# Reading a nanobody interface with an MmcQ/YjbR protein

The target is an MmcQ/YjbR family DNA-binding protein from Pseudomonadota.

Target sequence: MAATFDSWDDVVAFACALPDVEMLSFYGTPCPKLGGKTLASPGREPGSFAVMCKPDEKEILLETDPDTFWQTPHYEGWHALLVRFGSDDPDRVADVIRRAWWDRAKKGQRQAFGDRP

Starting nanobody (VHH) sequence: QVQLVETGGGLVQPGGSLRLSCTASGFTFGNYSMNWVRQAPGKGLEWLSGISTVNRFTYYADSVKGRFTISRDNAKNTLYLQMNSLQPDDTAVYFCAKPNVDIGPDGDLEGAYDYWGQGTQVTVSS

Predicted complex (target, then binder):
């Protein structure tokens, strides 16, 4: 089944289907974590969520699909960016979330998963 | 322009029930998790319950689990709290609140409430 990302609940459902991801409540908000580390959050911006992302990959996303990937000054210099819900390319959004997972994963988890997405 | 308006409070005997409502306006209600909190006389704020954007995930403080049920109707922009088996120590002003949860500088979560309602008084007394 192809993933779609139209709400924060969709993001949580996708992230929690990844191996060993825990959903923790924070201010009554479901938040996916791996090994106590944040993968993504709803963020402060309406219609978007925030996801952990390496700086060089973030730069590429911002340049190649600015309709989906963006940031406010709050995120400049951080390893995170904003993703608008309702993307026409949900497979790319899914890969960004999988990379956030992989980058926090331990060696055994990565081995069971395969190559970095 | 953002408003949260709580209703449904009142005086009830121990063991009784009340249903609180919170009507939202000025933002796209269905895009946000929502919470109920309360403040008893002379006490600080106590978080009670939270609900995700489309009613998929619900959370409860241990003090109310099994007695209170949070729900929402996004078509009506309304958040609900069904409160059963009320006891005198549930006496408080009850508020709904719109949380905002974001990634902080070290990748830790940061949270705040963007907006608060004015509250509705619940009094449990024999």
């Amino acid at each position: 089944m192809a993933a779609t990302f139209d709400s924060w609940d969709d993001v949580v459902a996708f992230a929690c289907a990844l191996p060993d991801v825990e959903m923790l409540s924070f201010y009554g908000t479901p938040c996916p974590k791996l090994g106590g580390k944040t993968l993504a959050s709803p963020g402060r911006e309406p219609g978007s969520f925030a996801v952990m992302c390496k700086p060089d990959e973030k730069e590429i996303l911002l340049e190649t699909d600015p309709d989906t990937f963006w940031q406010t000054p709050h995120y400049e210099g951080w390893h995170a960016l904003l993703v608008r819900f309702g993307s026409d390319d949900p497979d790319r959004v899914a890969d960004v979330i999988r990379r956030a997972w992989w980058d926090r994963a331990k060696k055994g988890q990565r081995q069971a998963f395969g190559d970095r997405p | 322009q953002v408003q949260l308006v709580e209703t449904g409070g009142g005086l009830v005997q121990p063991g009784g029930s009340l249903r609180l409502s919170c009507t939202a306006s000025g933002f796209t209600f269905g895009n946000y998790s929502m919470n109920w909190v309360r403040q008893a006389p002379g006490k600080g704020l106590e978080w009670l319950s939270g609900i995700s954007t489309v009613n998929r995930f619900t959370y409860y403080a241990d003090s109310v689990k099994g007695r209170f049920t949070i729900s929402r109707d996004n078509a009506k922009n309304t958040l609900y709290l069904q409160m059963n088996s009320l006891q005198p120590d549930d006496t408080a002003v009850y508020f709904c609140a719109k949380p905002n949860v974001d990634i902080g500088p070290d990748g830790d979560l940061e949270g705040a409430y963007d907006y608060w309602g004015q509250g509705t008084q619940v009094t449990v007394s024999s």

Numbering runs sequentially along each chain, not by an antibody scheme. The target's site includes a helix bearing D9 and V12, a strand-loop-strand segment from M23 to K33, and a neighbouring surface around T38, R44, M52 and Y75. The nanobody's CDR2 loop spans the first two regions, and CDR3 the latter two.

All structures and binding outcomes here are computer predictions, not measurements. Each round mutates the working design, the best nanobody so far.

## Contacts along CDR2 and CDR3

Problem 1. Is the F57L/G107E variant predicted to bind worse than the starting design?

Solution. Yes, far worse. Binder F57 originally rests against target D9, V12, M23 and P30, while binder G107 hydrogen-bonds through its backbone to target T38. The variant cannot be placed reliably, and either mutation could be responsible.

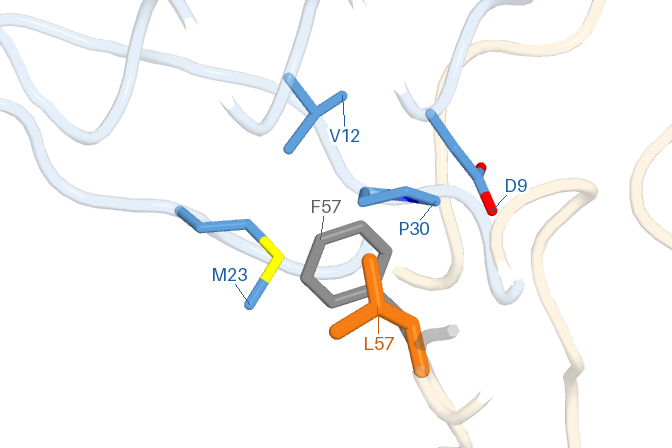
F57L overlaid on the earlier pose, with the old side chain gray, the new one orange, and target D9, V12, M23 and P30 blue. Here and below, any dashes link polar atoms that lie close in one sampled model; a bond that most other predictions lack is treated as absent in the text.

Problem 2. Does G107Y render the nanobody less effective at binding?

Solution. Yes, it is predicted to be much less effective, with no dependable binding arrangement. Glycine may permit a backbone shape, suited to reaching target T38, that tyrosine disfavors.

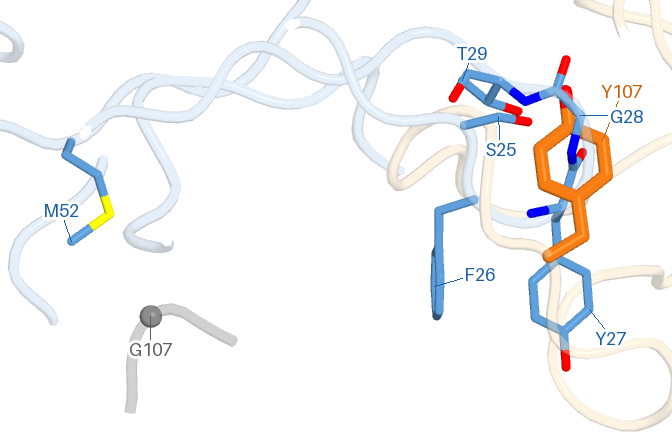
G107Y overlaid on the earlier pose, with target F26, Y27 and M52.

Problem 3. Does V101I/G111A bring about stronger binding?

Solution. No, predicted binding weakens sharply. Binder V101 fits against target F26, T29 and P42 and bonds to G43, backbone to backbone. The backbone of binder G111 bonds to target Y27. Extra bulk may crowd either spot, though the variant's placement is uncertain.

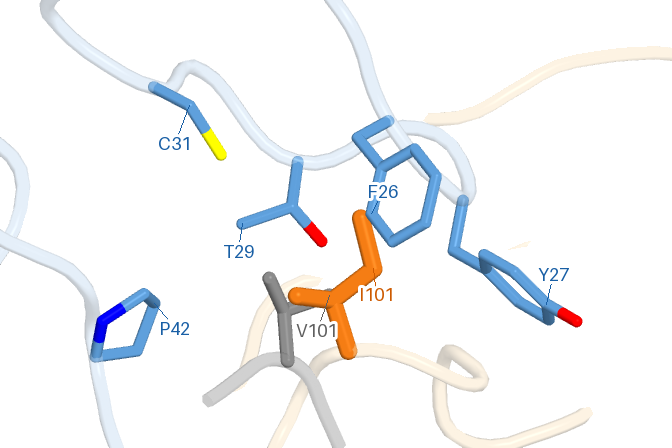
V101I overlaid on the earlier pose, with target F26, T29 and P42.

Problem 4. What happens to affinity when F57N/D102E is introduced?

Solution. Predicted affinity falls steeply, and no trustworthy complex emerges. Asparagine removes the binder's ring from a largely nonpolar patch. Glutamate lengthens binder D102, perhaps misaligning its hydrogen bonds to target H74 and Y75.

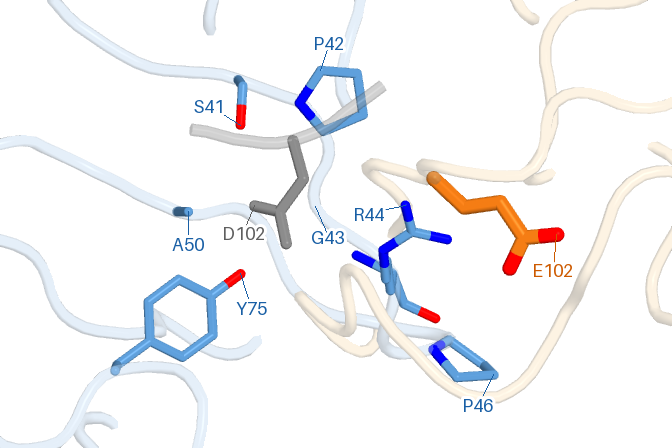
D102E overlaid on the earlier pose, with target G43, R44 and Y75.

## Around the target's D9 and Y27

Problem 5. Is N55G favorable or unfavorable for binding?

Solution. It is predicted to be favorable, and joins the working design. Binder N55 has no consistent target contact. Glycine only grazes target D9, but the backbone of binder R56 gains a hydrogen bond to that aspartate. Glycine's flexibility plausibly helps the turn settle around it.

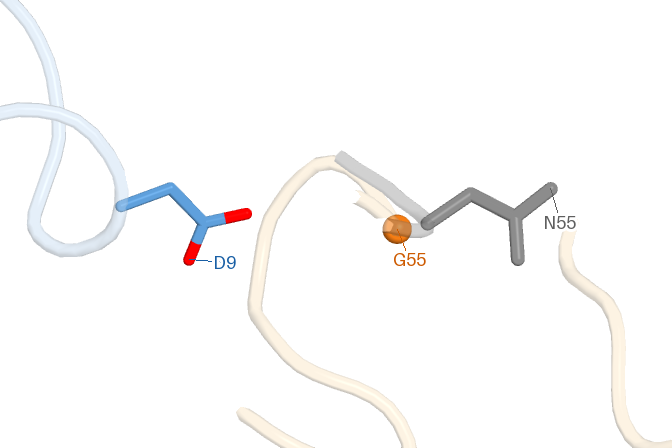
N55G beside target D9.

Problem 6. True or false: V54N/Y113I and the working design bind about equally?

Solution. False; computed binding is far worse. Binder V54 touches target D9 and bonds to it through the backbone, while binder Y113 leans on target Y27. Losing the aromatic pairing may matter, but the new contacts are too uncertain to tell.

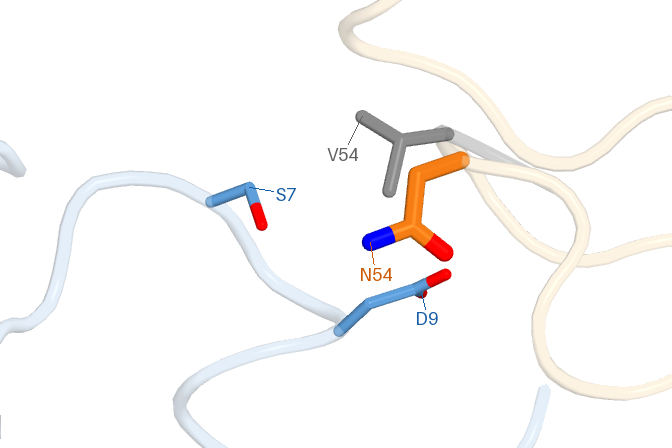
V54N with target S7 and D9.

Problem 7. Is G107S/A112V worse at binding than the working design?

Solution. Yes, far worse in the prediction, which finds no convincing fit. The binder again loses the glycine near target T38, this time to a small residue. However, binder A112, which only brushes target Y27, also grows and could share the blame.

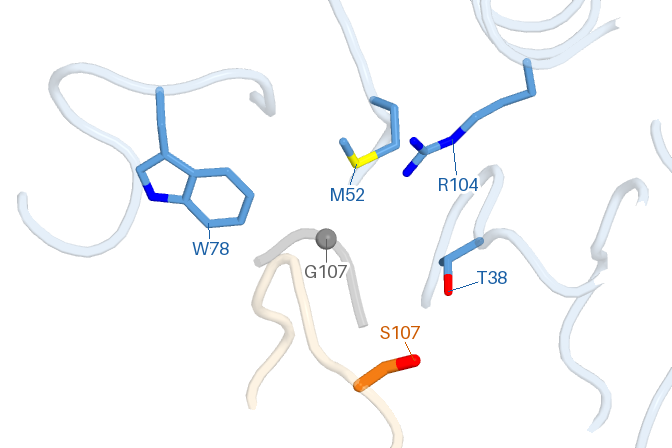
G107S overlaid on the earlier pose, with target T38, M52 and W78.

Problem 8. Does G50V/G107W make the nanobody a less effective binder?

Solution. Yes, modelled binding is much poorer, and its geometry unresolved. Binder G50 sits just within reach of target G28, possibly leaving little room for valine. Tryptophan may disturb CDR3 as tyrosine seems to.

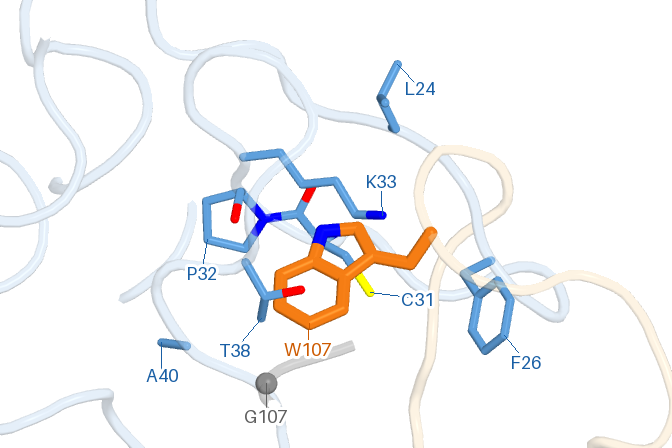
G107W overlaid on the earlier pose, with target F26, K33 and T38.

Problem 9. Does Y113D produce stronger binding than the working design has?

Solution. No, predicted binding weakens greatly. Aspartate replaces the ring lying against target Y27 with a short, charged group. Although the variant has no reliable placement, this lone mutation suggests that the ring contact matters.

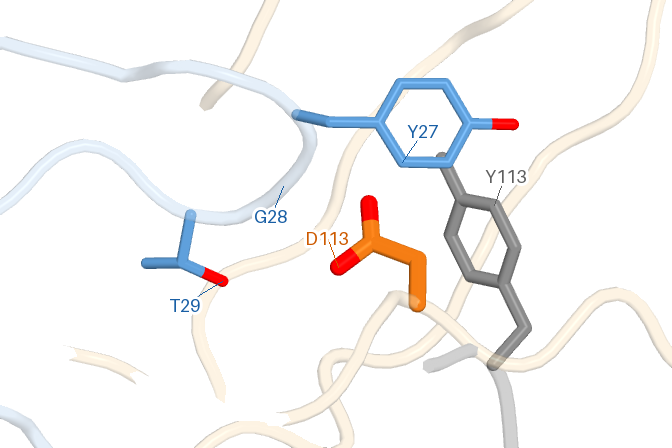
Y113D with target Y27, G28 and T29.

Problem 10. What happens to affinity with V54T/E110R?

Solution. Predicted affinity rises, and both mutations carry forward. Threonine keeps valine's branched shape and its contacts with target D9, while adding a hydrogen bond to it. Binder position 110 only skims target F26 before and after. Hydrogen bonds from binder R56 to target D9 and from binder D102 to target H74 disappear. The new hydroxyl is a plausible source of the gain, but the charge reversal may contribute.

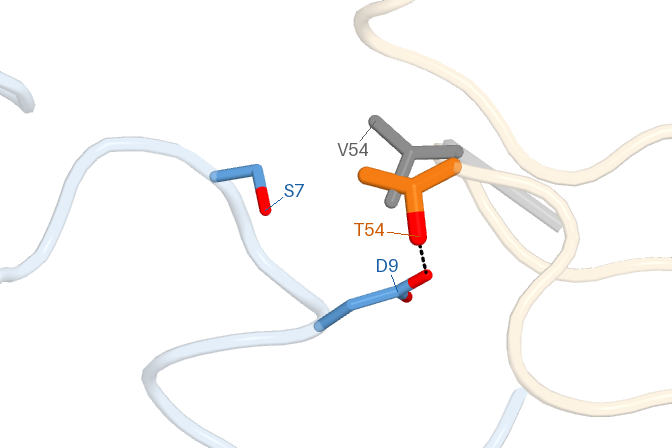
V54T with target S7 and D9.

## Around the target's M52 and its M23–P30 segment

Problem 11. Is I103L favorable or unfavorable for binding?

Solution. Neither; it is predicted to be about neutral, so the working design keeps I103. Both residues contact target T38, S41, A50 and M52, with a backbone hydrogen bond to S41. Leucine trades target A40 for V51, suggesting some tolerance for similarly sized nonpolar shapes.

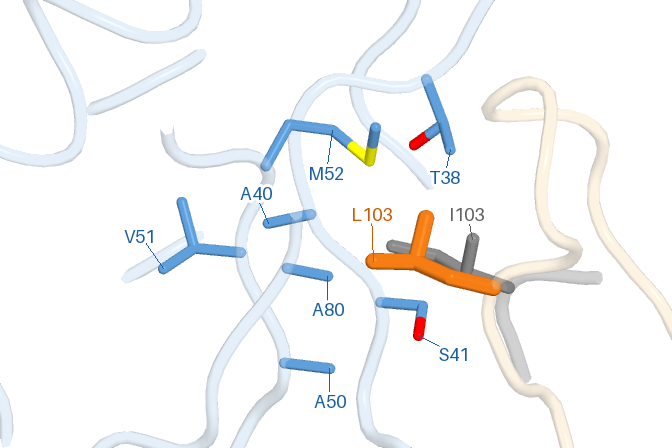
I103L with target T38, A40, S41, V51 and M52.

Problem 12. True or false: N100E/Y113W binds about as well as the working design?

Solution. False; it is expected to bind far worse. Binder N100 lies against target R44, so glutamate might seem suitable, and tryptophan keeps an aromatic partner for target Y27. Without a credible modelled complex, contacts cannot explain the loss.

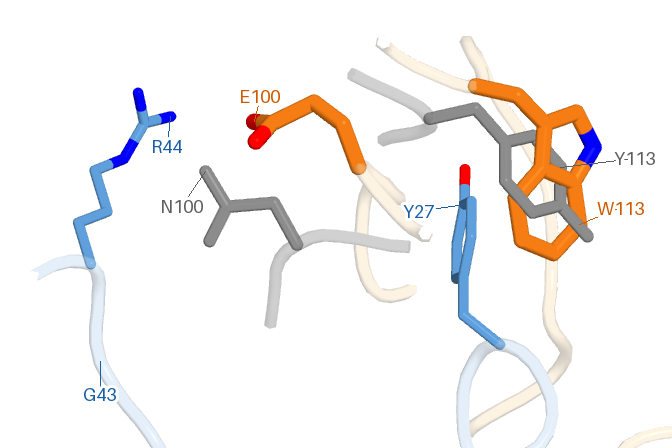
N100E/Y113W overlaid on the earlier pose, with target Y27, G43 and R44.

Problem 13. Is Y59S/I103F worse at binding than the working design?

Solution. Yes, predicted binding is far worse, with no settled orientation. Serine removes the binder ring covering target S25, G28 and P30, while phenylalanine may overfill the space beside target M52. This round cannot separate the two effects.

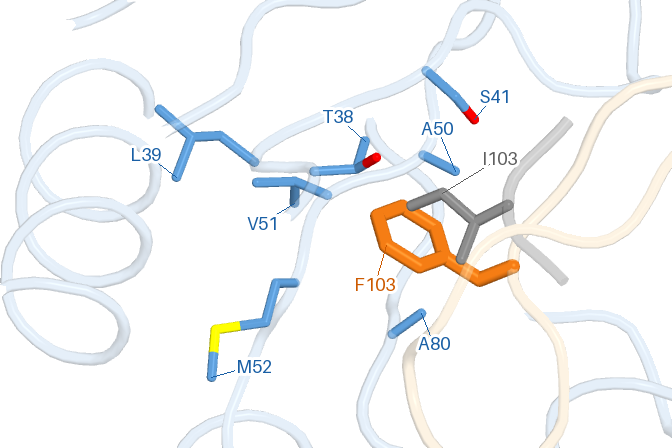
I103F with target T38, S41, A50 and M52.

Problem 14. Does F57Y/Y59V bring about stronger binding?

Solution. Yes, predicted binding strengthens, and both mutations enter the working design. Binder Y57 retains the contacts with target D9, V12, M23 and P30. Binder V59 keeps target S25 but gives up G28 and P30. These contacts do not explain the gain, though they show that position 59 can do without a ring here.

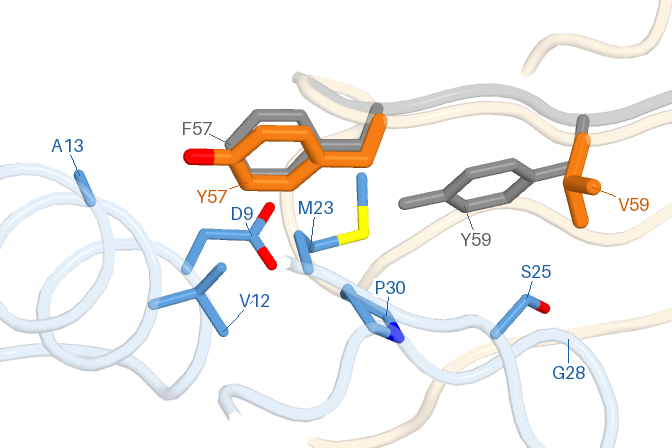
F57Y/Y59V with target D9, V12, M23, S25 and P30.

Problem 15. What happens to affinity when T54K/G111I is introduced?

Solution. Predicted affinity drops sharply, so neither mutation is kept. Lysine loses threonine's hold on target D9, and isoleucine replaces glycine's backbone bond to target Y27 with a glancing contact. Binder T53 also loses its bonds to target D9, and binder S52 its contact with target P30. Both loops appear disturbed, despite lysine's complementary charge.

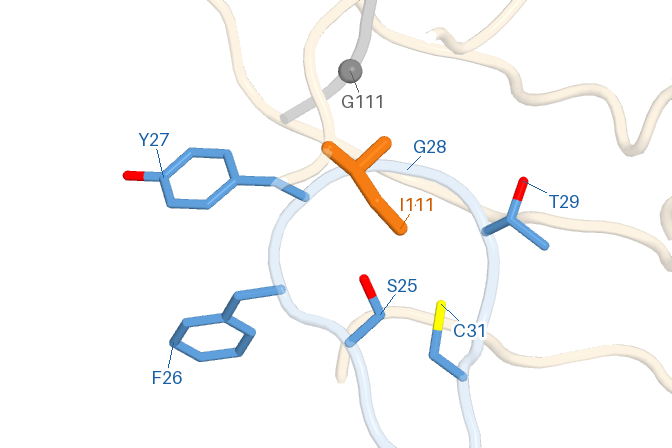
G111I with target F26, Y27 and G28.

## The whole interface

The best design overall carries V54T/N55G/F57Y/Y59V/E110R and is predicted to bind far better than the start, with a confidently modelled interface.

Final sequence: QVQLVETGGGLVQPGGSLRLSCTASGFTFGNYSMNWVRQAPGKGLEWLSGISTTGRYTVYADSVKGRFTISRDNAKNTLYLQMNSLQPDDTAVYFCAKPNVDIGPDGDLRGAYDYWGQGTQVTVSS

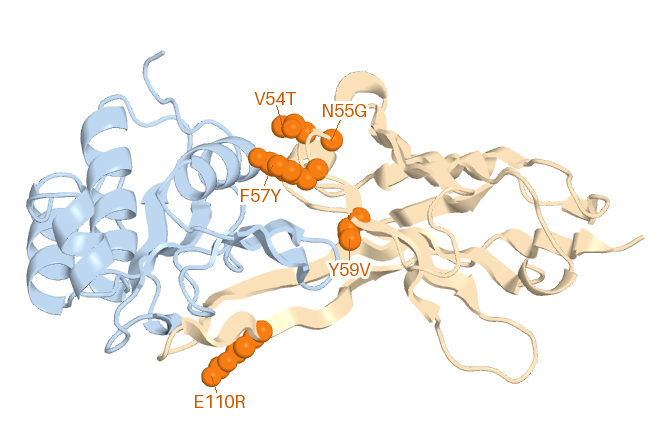
The final complex, with the target pale blue, the binder pale orange and side chains that differ from the start as orange spheres.

In the binder's CDR2, the predictions favor small hydroxyl residues at 52, 53 and 54 that hydrogen-bond to target D9, followed by glycine at 55. An aromatic ring at binder position 57 covers target V12, M23 and P30, and valine suffices at 59 alongside Y57.

In CDR3, they favor V101 against target F26, T29 and P42, and isoleucine or leucine at 103 beside target M52. Binder D102 forms a salt bridge with target R44 in the final model and bonds to target H74 and Y75. Target Y27 is held by the binder's Y113 ring and by hydrogen bonds from N35 and G111. Binder P105 and L109 add nonpolar contacts that these rounds do not test.

The predictions argue against replacing binder G107 or Y113. Less certainly, because the evidence comes from paired mutations, they also discourage extra bulk at binder positions 101, 102, 103 and 111, and a long side chain at 54.